The target is the effector-associated constant component EACC1 from Pseudonocardiaceae, possibly a single domain of it.

Target sequence: MDIAVSVNDPALQESLLDWLRGDPELRPAVRKRYAAPKPGELGTIADAIMISVGSGGALTVLASAVKAWVQRPRGKHVVVRVSRGDRVAEIDAERVGSEDIEAILDRVFREDESA

Starting nanobody, numbered sequentially like the target: QVQLQESGGGLVQAGGSLRLSCAASGSLDSINLMGWYRQAPGKQRELLASISRNGFTIYADSVKDRFTISRDNAKNTVYLQINSLKPEDTAVYYCNSYIFRGIGSSAEYWGQGTQVTVSS

Predicted structure:
Amino acid sequence: MDIAVSVNDPALQESLLDWLRGDPELRPAVRKRYAAPKPGELGTIADAIMISVGSGGALTVLASAVKAWVQRPRGKHVVVRVSRGDRVAEIDAERVGSEDIEAILDRVFREDESA
Amino acid sequence: QVQLQESGGGLVQAGGSLRLSCAASGSLDSINLMGWYRQAPGKQRELLASISRNGFTIYADSVKDRFTISRDNAKNTVYLQINSLKPEDTAVYYCNSYIFRGIGSSAEYWGQGTQVTVSS
Repeated sequence: MDIAVSVNDPALQESLLDWLRGDPELRPAVRKRYAAPKPGELGTIADAIMISVGSGGALTVLASAVKAWVQRPRGKHVVVRVSRGDRVAEIDAERVGSEDIEAILDRVFREDESA
Repeated sequence: QVQLQESGGGLVQAGGSLRLSCAASGSLDSINLMGWYRQAPGKQRELLASISRNGFTIYADSVKDRFTISRDNAKNTVYLQINSLKPEDTAVYYCNSYIFRGIGSSAEYWGQGTQVTVSS
């Protein structure tokens, strides 16, 4: 499955990318996604971090890594957007508790088993 | 043991709005998220929105422009405001509670559903 993650600040998004690439189990699954630039737009800044995972174990590692990164003190207002397919969550790092982060991520990652 | 009771469904003309309510009772301390799903005839049940105890939200991207989830912690009630309704929104709307037990291991409890019917 493909999971998209973005951050409201490009430098923080690069920090998260580096964080995820620091995990040996995640590194081969992590890539940048770029939006096609419009005329007059500058830069090649990624519009999201893409993570391709195929197992529940990899999802657990991803969730733990994102939670740990979100909980780091920064002195900036950080909002992390996590999406899978149609599901989108926005996590405000300054307001979130640790149980909330994992529940939110599990909800976004989980297939609809109620069908 | 969580009991969920939906209300607020009904018949509405296209372009209209409804506010769905879900009152929760029972073992509320364990609930991490409450949310809304819908199921139209012949389709799979789909997540619309979820909200955490602290107010963080998850939306299906297809509805986030028209649907808003909110929570009243004093009443243990979540709401789904559904605006600009289309006939395609006709479905049974279910309230859901979500108890986190680990990635891929969470438990869910469901209400009985409330019918929303949108006529053109």

All structures and binding effects described here are computed, and none is measured.

If you change isoleucine 58 to aspartate in this binder, predicted binding drops sharply. In the starting design, this CDR2 residue packs against the target's Ala89, Ile104, Arg107 and Val108. The variant has no reliable pose, probably because burying a charge in this largely nonpolar patch is costly. Ile58 stays.

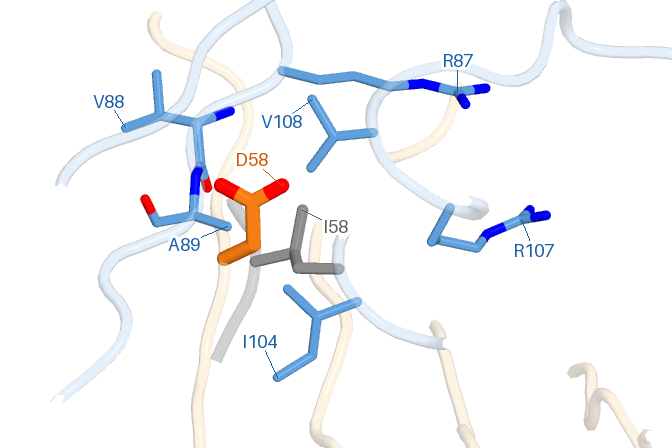
Isoleucine 58 to aspartate is overlaid on the earlier pose near target Ala89, Ile104, Arg107 and Val108, with the old side chain gray, the new one orange and target residues blue. Here and below, any dashes link polar atoms that lie close in one sampled model; the discussion ignores those that don't recur across predictions.

With asparagine 54 changed to tyrosine, the modelled grip on the target is far looser than before. Asn54, in CDR2, hydrogen bonds to the target's Asp100 and, through its backbone, to Arg95. The variant cannot be placed with confidence, suggesting that a large ring does not suit this small polar site. The change is dropped.

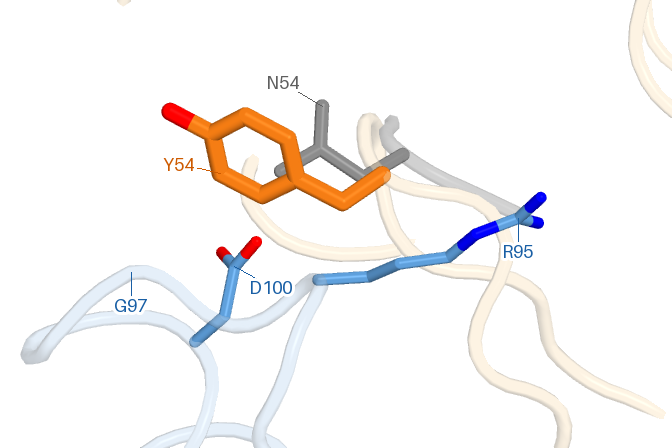
Asparagine 54 to tyrosine is shown with target Arg95, Gly97 and Asp100.

In this binder, changing threonine 57 to arginine and serine 106 to tyrosine greatly reduces predicted binding. Thr57 only grazes the target strand from Val88 to Glu90, while Ser106 in CDR3 hydrogen bonds to the target's Asp106 and Arg110. No dependable complex emerges. Either larger side chain could crowd the interface, and neither is kept.

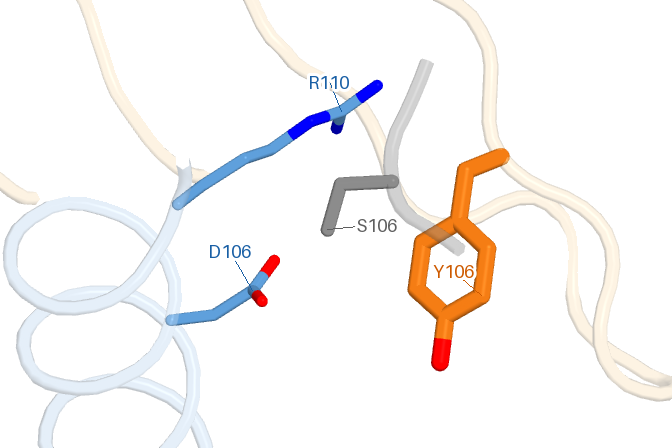
Serine 106 to tyrosine is overlaid on the earlier pose beside target Asp106 and Arg110.

The serine 52 to histidine variant is predicted to bind much worse. Ser52, in CDR2, just brushes the target's Asp100, and with histidine the binder's placement becomes uncertain. Light contact may not mean there is room for a ring, so serine remains.

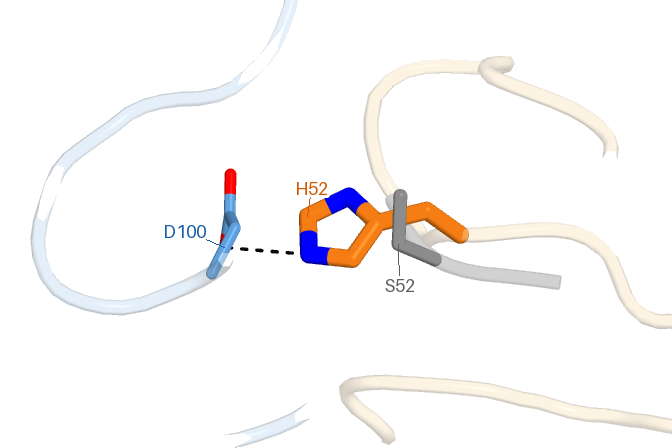
Serine 52 to histidine is shown beside target Asp100.

With phenylalanine 56 changed to leucine and alanine 107 to proline, affinity is estimated to be higher than that of the running best. In CDR2, Phe56 lies against the target's Asp92, Arg95, Val96 and Ile104, and leucine keeps just the two hydrophobic partners. In CDR3, Ala107 grazes the target's Arg110, while proline makes no lasting contact. The binder's Leu47 gains packing on target Arg107, and its Tyr98 trades Arg110 for Ala103. Leucine may fit more neatly, or proline may stiffen the loop, but their effects cannot be separated. Both are carried forward.

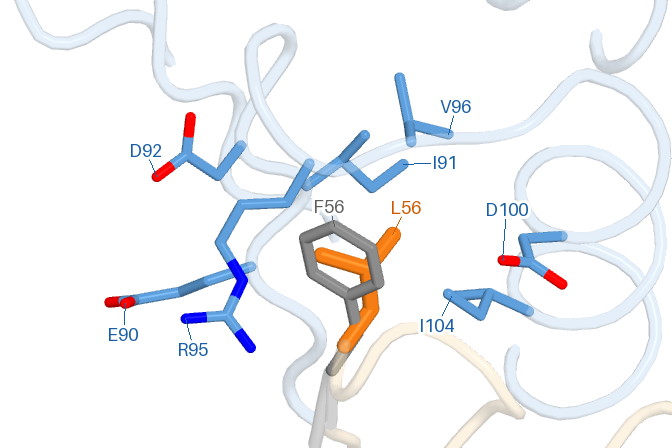
Phenylalanine 56 to leucine is shown with target Asp92, Arg95, Val96 and Ile104.

After changing leucine 33 to tyrosine, the binder is expected to bind far more loosely. This CDR1 leucine rests on Ala103, Ile104 and Arg107 of a target helix. Tyrosine yields no trustworthy pose, plausibly because its longer, rigid side chain cannot fit against that surface. Leu33 is retained.

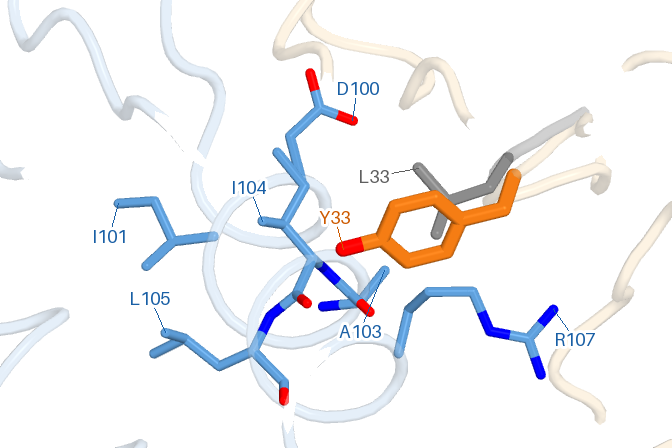
Leucine 33 to tyrosine is overlaid on the earlier pose near target Ala103, Ile104 and Arg107.

If you change glycine 102 to proline, predicted binding goes up. Gly102 in CDR3 skims the target's Asp106, whereas proline has no persistent partner. Elsewhere, the binder's Leu56 shifts from target Val96 to Ile91, its Ile58 leaves Ala89, and its Tyr98 leaves Ala103. These contacts do not explain the gain, though proline may restrain the loop. This variant becomes the running best.

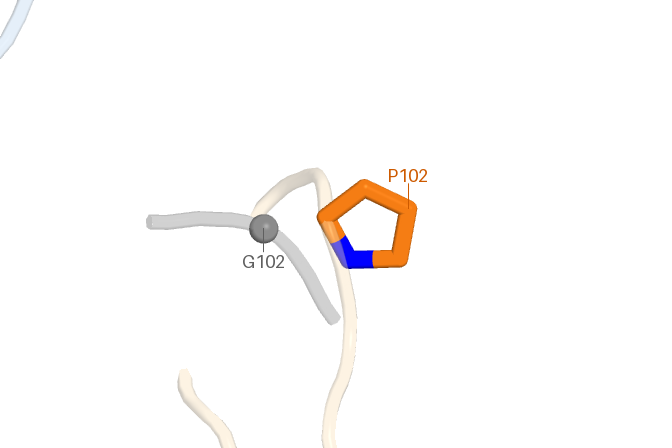
Glycine 102 to proline is shown with no target residue close enough to draw.

With proline 102 returned to glycine and serine 106 changed to alanine, the predicted grip is looser than before. Neither CDR3 residue holds a steady contact in the running best. In the variant, Gly102 again skims the target's Asp106, and the backbone of Ala106 bonds to target Arg110. The binder's Ile58 and Ile103 gain packing, while its Leu47 loses target Arg107. The added contacts do not bring a better result, and the pair is discarded.

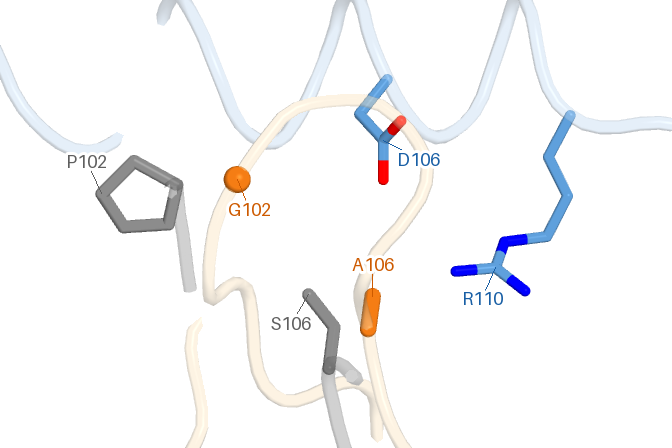
Serine 106 to alanine and proline 102 to glycine are shown with target Asp106 and Arg110.

In this binder, changing serine 106 to alanine alone reduces predicted binding. Neither side chain touches the target consistently, though the binder's Gly55 loses a backbone hydrogen bond to target Arg95. The serine hydroxyl may help shape CDR3, which could also account for part of the previous result. Ser106 stays.

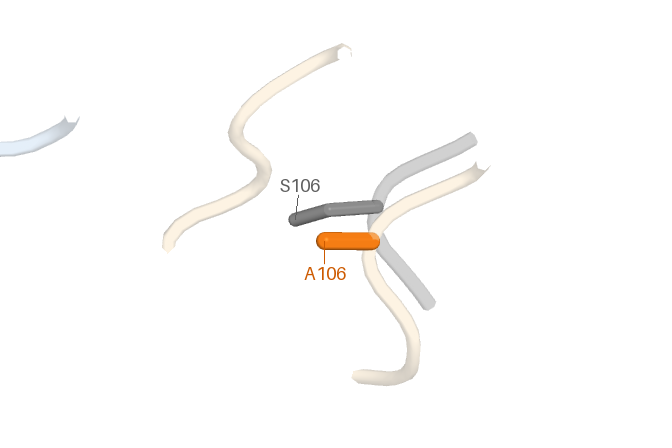
Serine 106 to alanine is shown with no target residue within drawing range.

The variant changing tyrosine 59 to arginine and proline 102 to glycine is predicted to bind better. Position 59 in CDR2 keeps its backbone pairing with the target's Val88, and Gly102 lightly meets target Asp106. The binder's Asn32 gains hydrogen bonds to target Glu99 and Asp100, and its Arg53 gains a salt bridge to Asp100, while positions 52, 55 and 56 each lose a contact.

Both changes are kept. The design now differs from the earlier Leu56 and Pro107 variant only by Arg59, which points to arginine as useful. Its charge may suit this acidic target, although it forms no salt bridge itself.

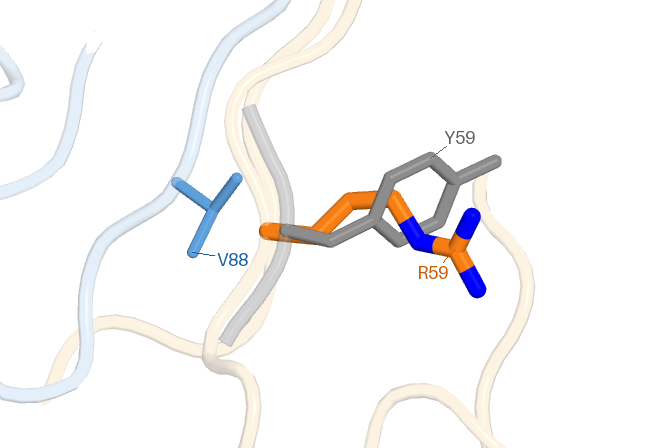
Tyrosine 59 to arginine is shown beside target Val88.

With glycine 55 changed to threonine and isoleucine 103 to leucine, affinity is estimated to be lower than that of the running best. Position 55 only grazes the target's Arg95 either way. Ile103 in CDR3 packs on target Leu59, Thr60, Ala63 and Asp106, but leucine holds none of these steadily. The binder's Tyr98 and Gly104 also lose contacts with Asp106, while its Phe100 gains one. Isoleucine's shape may matter, though threonine could also strain the CDR2 turn. Neither change is adopted.

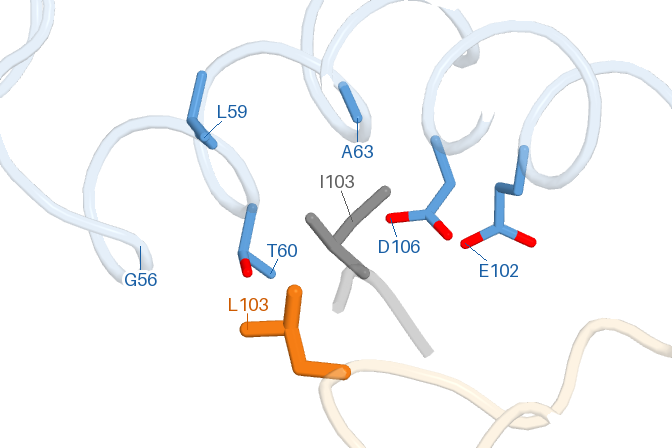
Isoleucine 103 to leucine is shown with target Leu59, Thr60, Ala63 and Asp106.

After changing asparagine 32 to arginine, the binder is predicted to bind more loosely. Asn32 in CDR1 hydrogen bonds to the target's Asp100 and the backbone of Glu99. Arginine replaces those bonds with a salt bridge to Glu99, still packing on target Ala103. The binder's Arg53 loses its bridge to Asp100, although its Asn54 gains a bond there. The new charge pair apparently does not repay the disrupted network, so Asn32 remains.

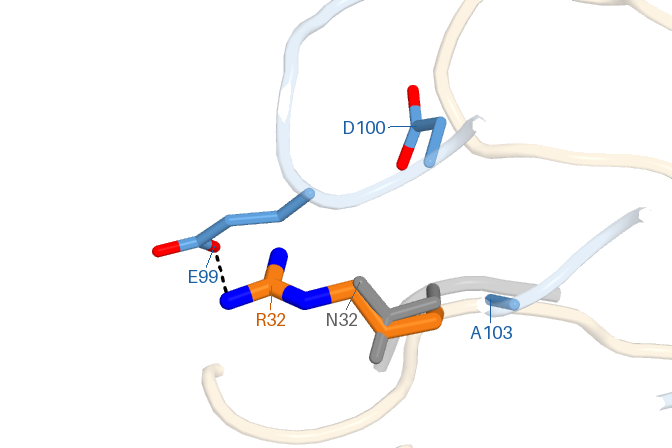
Asparagine 32 to arginine is shown with target Glu99, Asp100 and Ala103.

If you change arginine 59 back to tyrosine and tyrosine 98 to phenylalanine, predicted binding goes down. Position 59 still pairs with the backbone of target Val88. In CDR3, Phe98 packs on target Asp106, Arg107 and Arg110, but lacks the hydroxyl that bonds Tyr98 to Asp106. The binder's Asn32 and Arg53 also lose bonds around target Asp100, despite new ones from its Asn54 and Thr57. Either change could be responsible, and both are set aside.

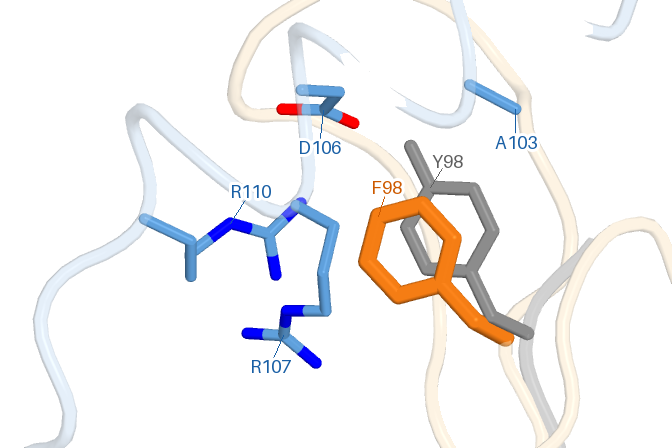
Tyrosine 98 to phenylalanine is shown with target Ala103, Asp106, Arg107 and Arg110.

With isoleucine 58 changed to leucine, the modelled grip is looser than before. Leucine keeps all four of isoleucine's packing partners and adds the target's Arg87. However, the binder's Ser52 and Asn54 replace its Asn32 and Arg53 in bonding to target Asp100. The different branching may shift the binder into a less favorable position. Ile58 is retained.

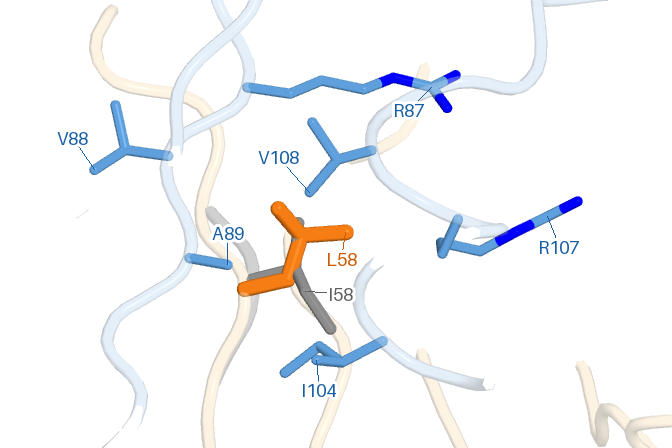
Isoleucine 58 to leucine is shown with target Arg87, Ala89, Ile104, Arg107 and Val108.

In this binder, changing isoleucine 58 to tyrosine greatly reduces predicted binding. Isoleucine fills a space between the target's strand at Ala89 and its helix at Ile104 and Val108. The tyrosine variant finds no convincing pose, perhaps because the ring exceeds that space, and it is dropped.

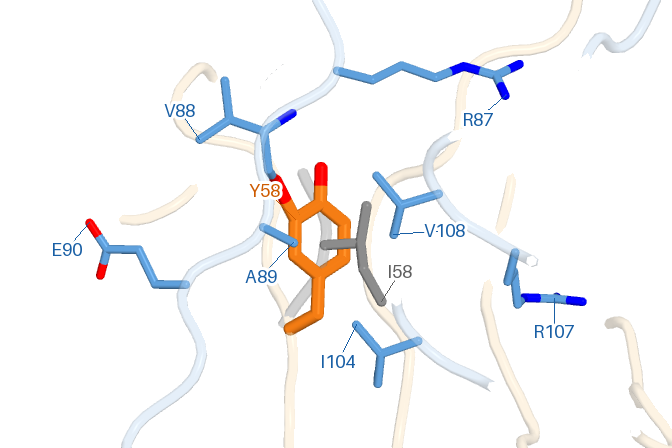
Isoleucine 58 to tyrosine is shown near target Ala89, Ile104, Arg107 and Val108.

The isoleucine 58 to tryptophan variant is predicted to bind far worse. Again, no reliable arrangement replaces isoleucine's packing. Together with aspartate, leucine and tyrosine, this suggests that the site needs a particular size and shape as well as hydrophobicity. The running best is unchanged.

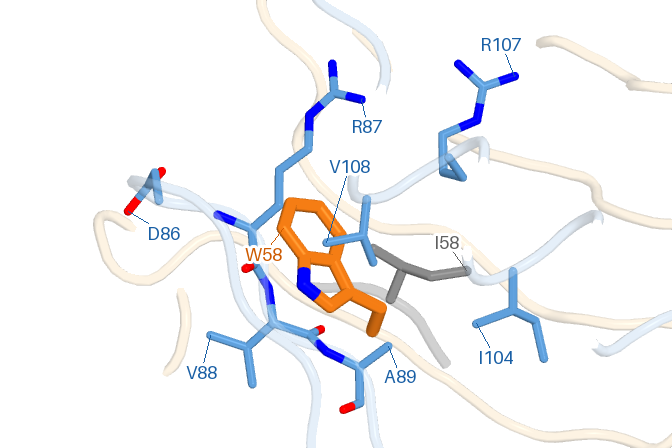
Isoleucine 58 to tryptophan is overlaid on the earlier pose near target Ala89, Ile104, Arg107 and Val108.

With serine 52 changed to isoleucine and leucine 56 to glutamine, affinity is estimated to be lower than that of the running best. Ile52 packs on the target's Asp100 and Ile104, which serine only brushes. Gln56 keeps target Arg95 but gives up Val96 and Ile104. The binder's Asn32 loses its hydrogen bonds, and its Leu33 loses target Ile104. Crowding at 52 or polarity at 56 could explain the decline, and neither is kept.

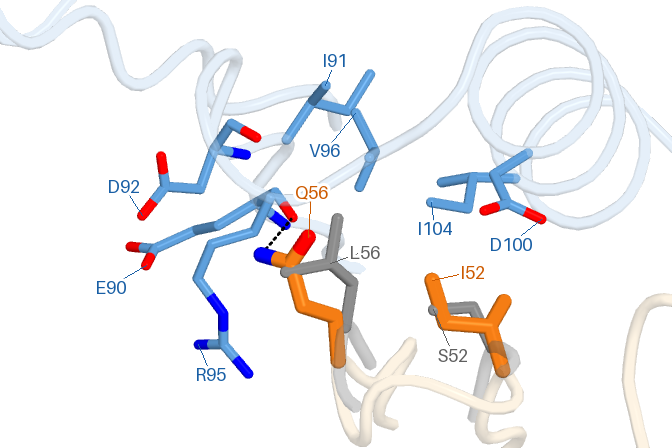
Leucine 56 to glutamine and serine 52 to isoleucine are shown with target Arg95, Val96, Asp100 and Ile104.

After changing threonine 57 to tyrosine, the binder is expected to bind much more loosely. Like threonine, tyrosine only skims the target strand from Val88 to Glu90, and it also grazes Ile104. CDR3 gains contacts, but the binder's Asn32, Arg53 and Asn54 lose bonds to target Glu99, Asp100 and Arg95, respectively. The ring may unsettle CDR2 while offering little packing in return. Thr57 stays.

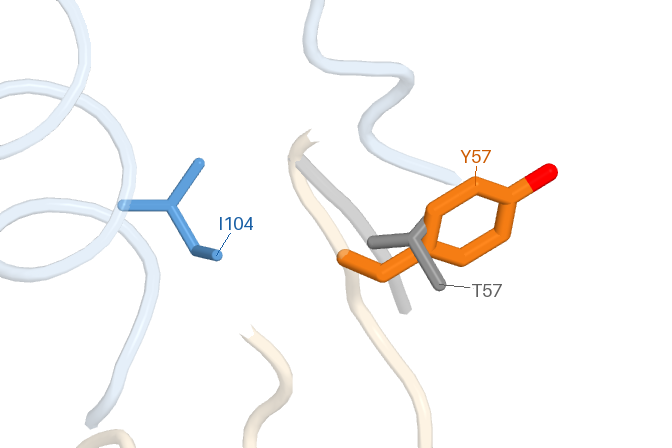
Threonine 57 to tyrosine is shown beside target Ile104.

If you change asparagine 32 to arginine and threonine 57 to tryptophan, predicted binding falls steeply. Arg32 again trades hydrogen bonds for a salt bridge to target Glu99, and Trp57 packs on target Glu90. The binder's Arg53 loses its bridge to Asp100, and its Asn54 exchanges its bonds to target Arg95 for one to Asp100. The decline exceeds that of Arg32 alone, suggesting that bulk at 57 adds to the cost. Both changes are discarded.

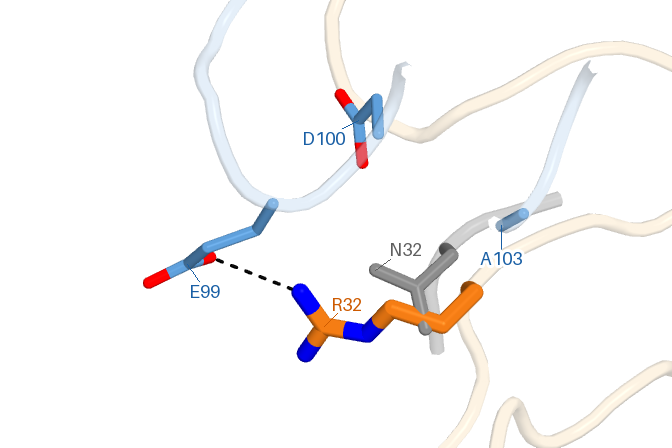
Asparagine 32 to arginine is shown with target Glu99, Asp100 and Ala103.

The best design overall carries phenylalanine 56 to leucine, tyrosine 59 to arginine and alanine 107 to proline. It is predicted to bind far better than the starting nanobody, with a confidently modelled interface.

Final sequence: QVQLQESGGGLVQAGGSLRLSCAASGSLDSINLMGWYRQAPGKQRELLASISRNGLTIRADSVKDRFTISRDNAKNTVYLQINSLKPEDTAVYYCNSYIFRGIGSSPEYWGQGTQVTVSS

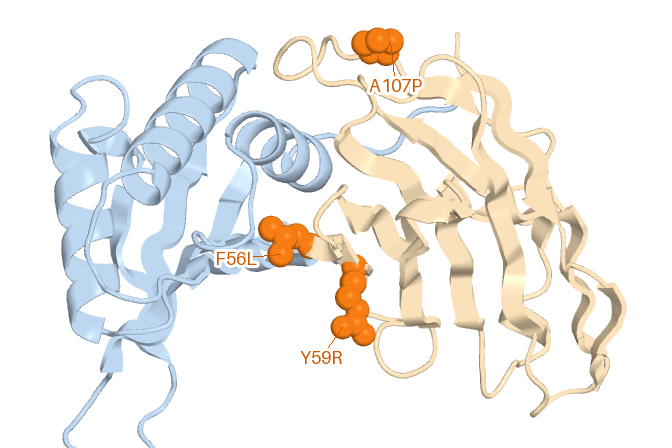
The final complex shows the target in pale blue, the binder in pale orange and the side chains that differ from the start as orange spheres.

The predictions favor a binder that covers the target's helix around Ala103, Ile104, Arg107 and Val108 with moderately sized aliphatic side chains: leucine at 33 and 56 and, especially, isoleucine at 58. The binder's Ile103 reaches a second nonpolar patch at target Leu59, Thr60 and Ala63. Along the adjoining target strand and loop, binder positions 59, 61 and 62 supply backbone hydrogen bonds to Val88 and Asp86, with arginine preferred at 59.

Around that core, the favored design matches polar partners closely. The binder's Asn32 and Arg53 engage target Glu99 and Asp100, its Asn54 holds Arg95, its Tyr98 and Gly104 bond to Asp106, and its Tyr37 and Glu108 meet Arg107. Small polar residues fare best at binder positions 52, 57 and 106. The predictions argue against aspartate at 58, rings at 33, 52, 54, 57 and 58, and changes that win one new contact while disturbing the bonds around the target's Asp100.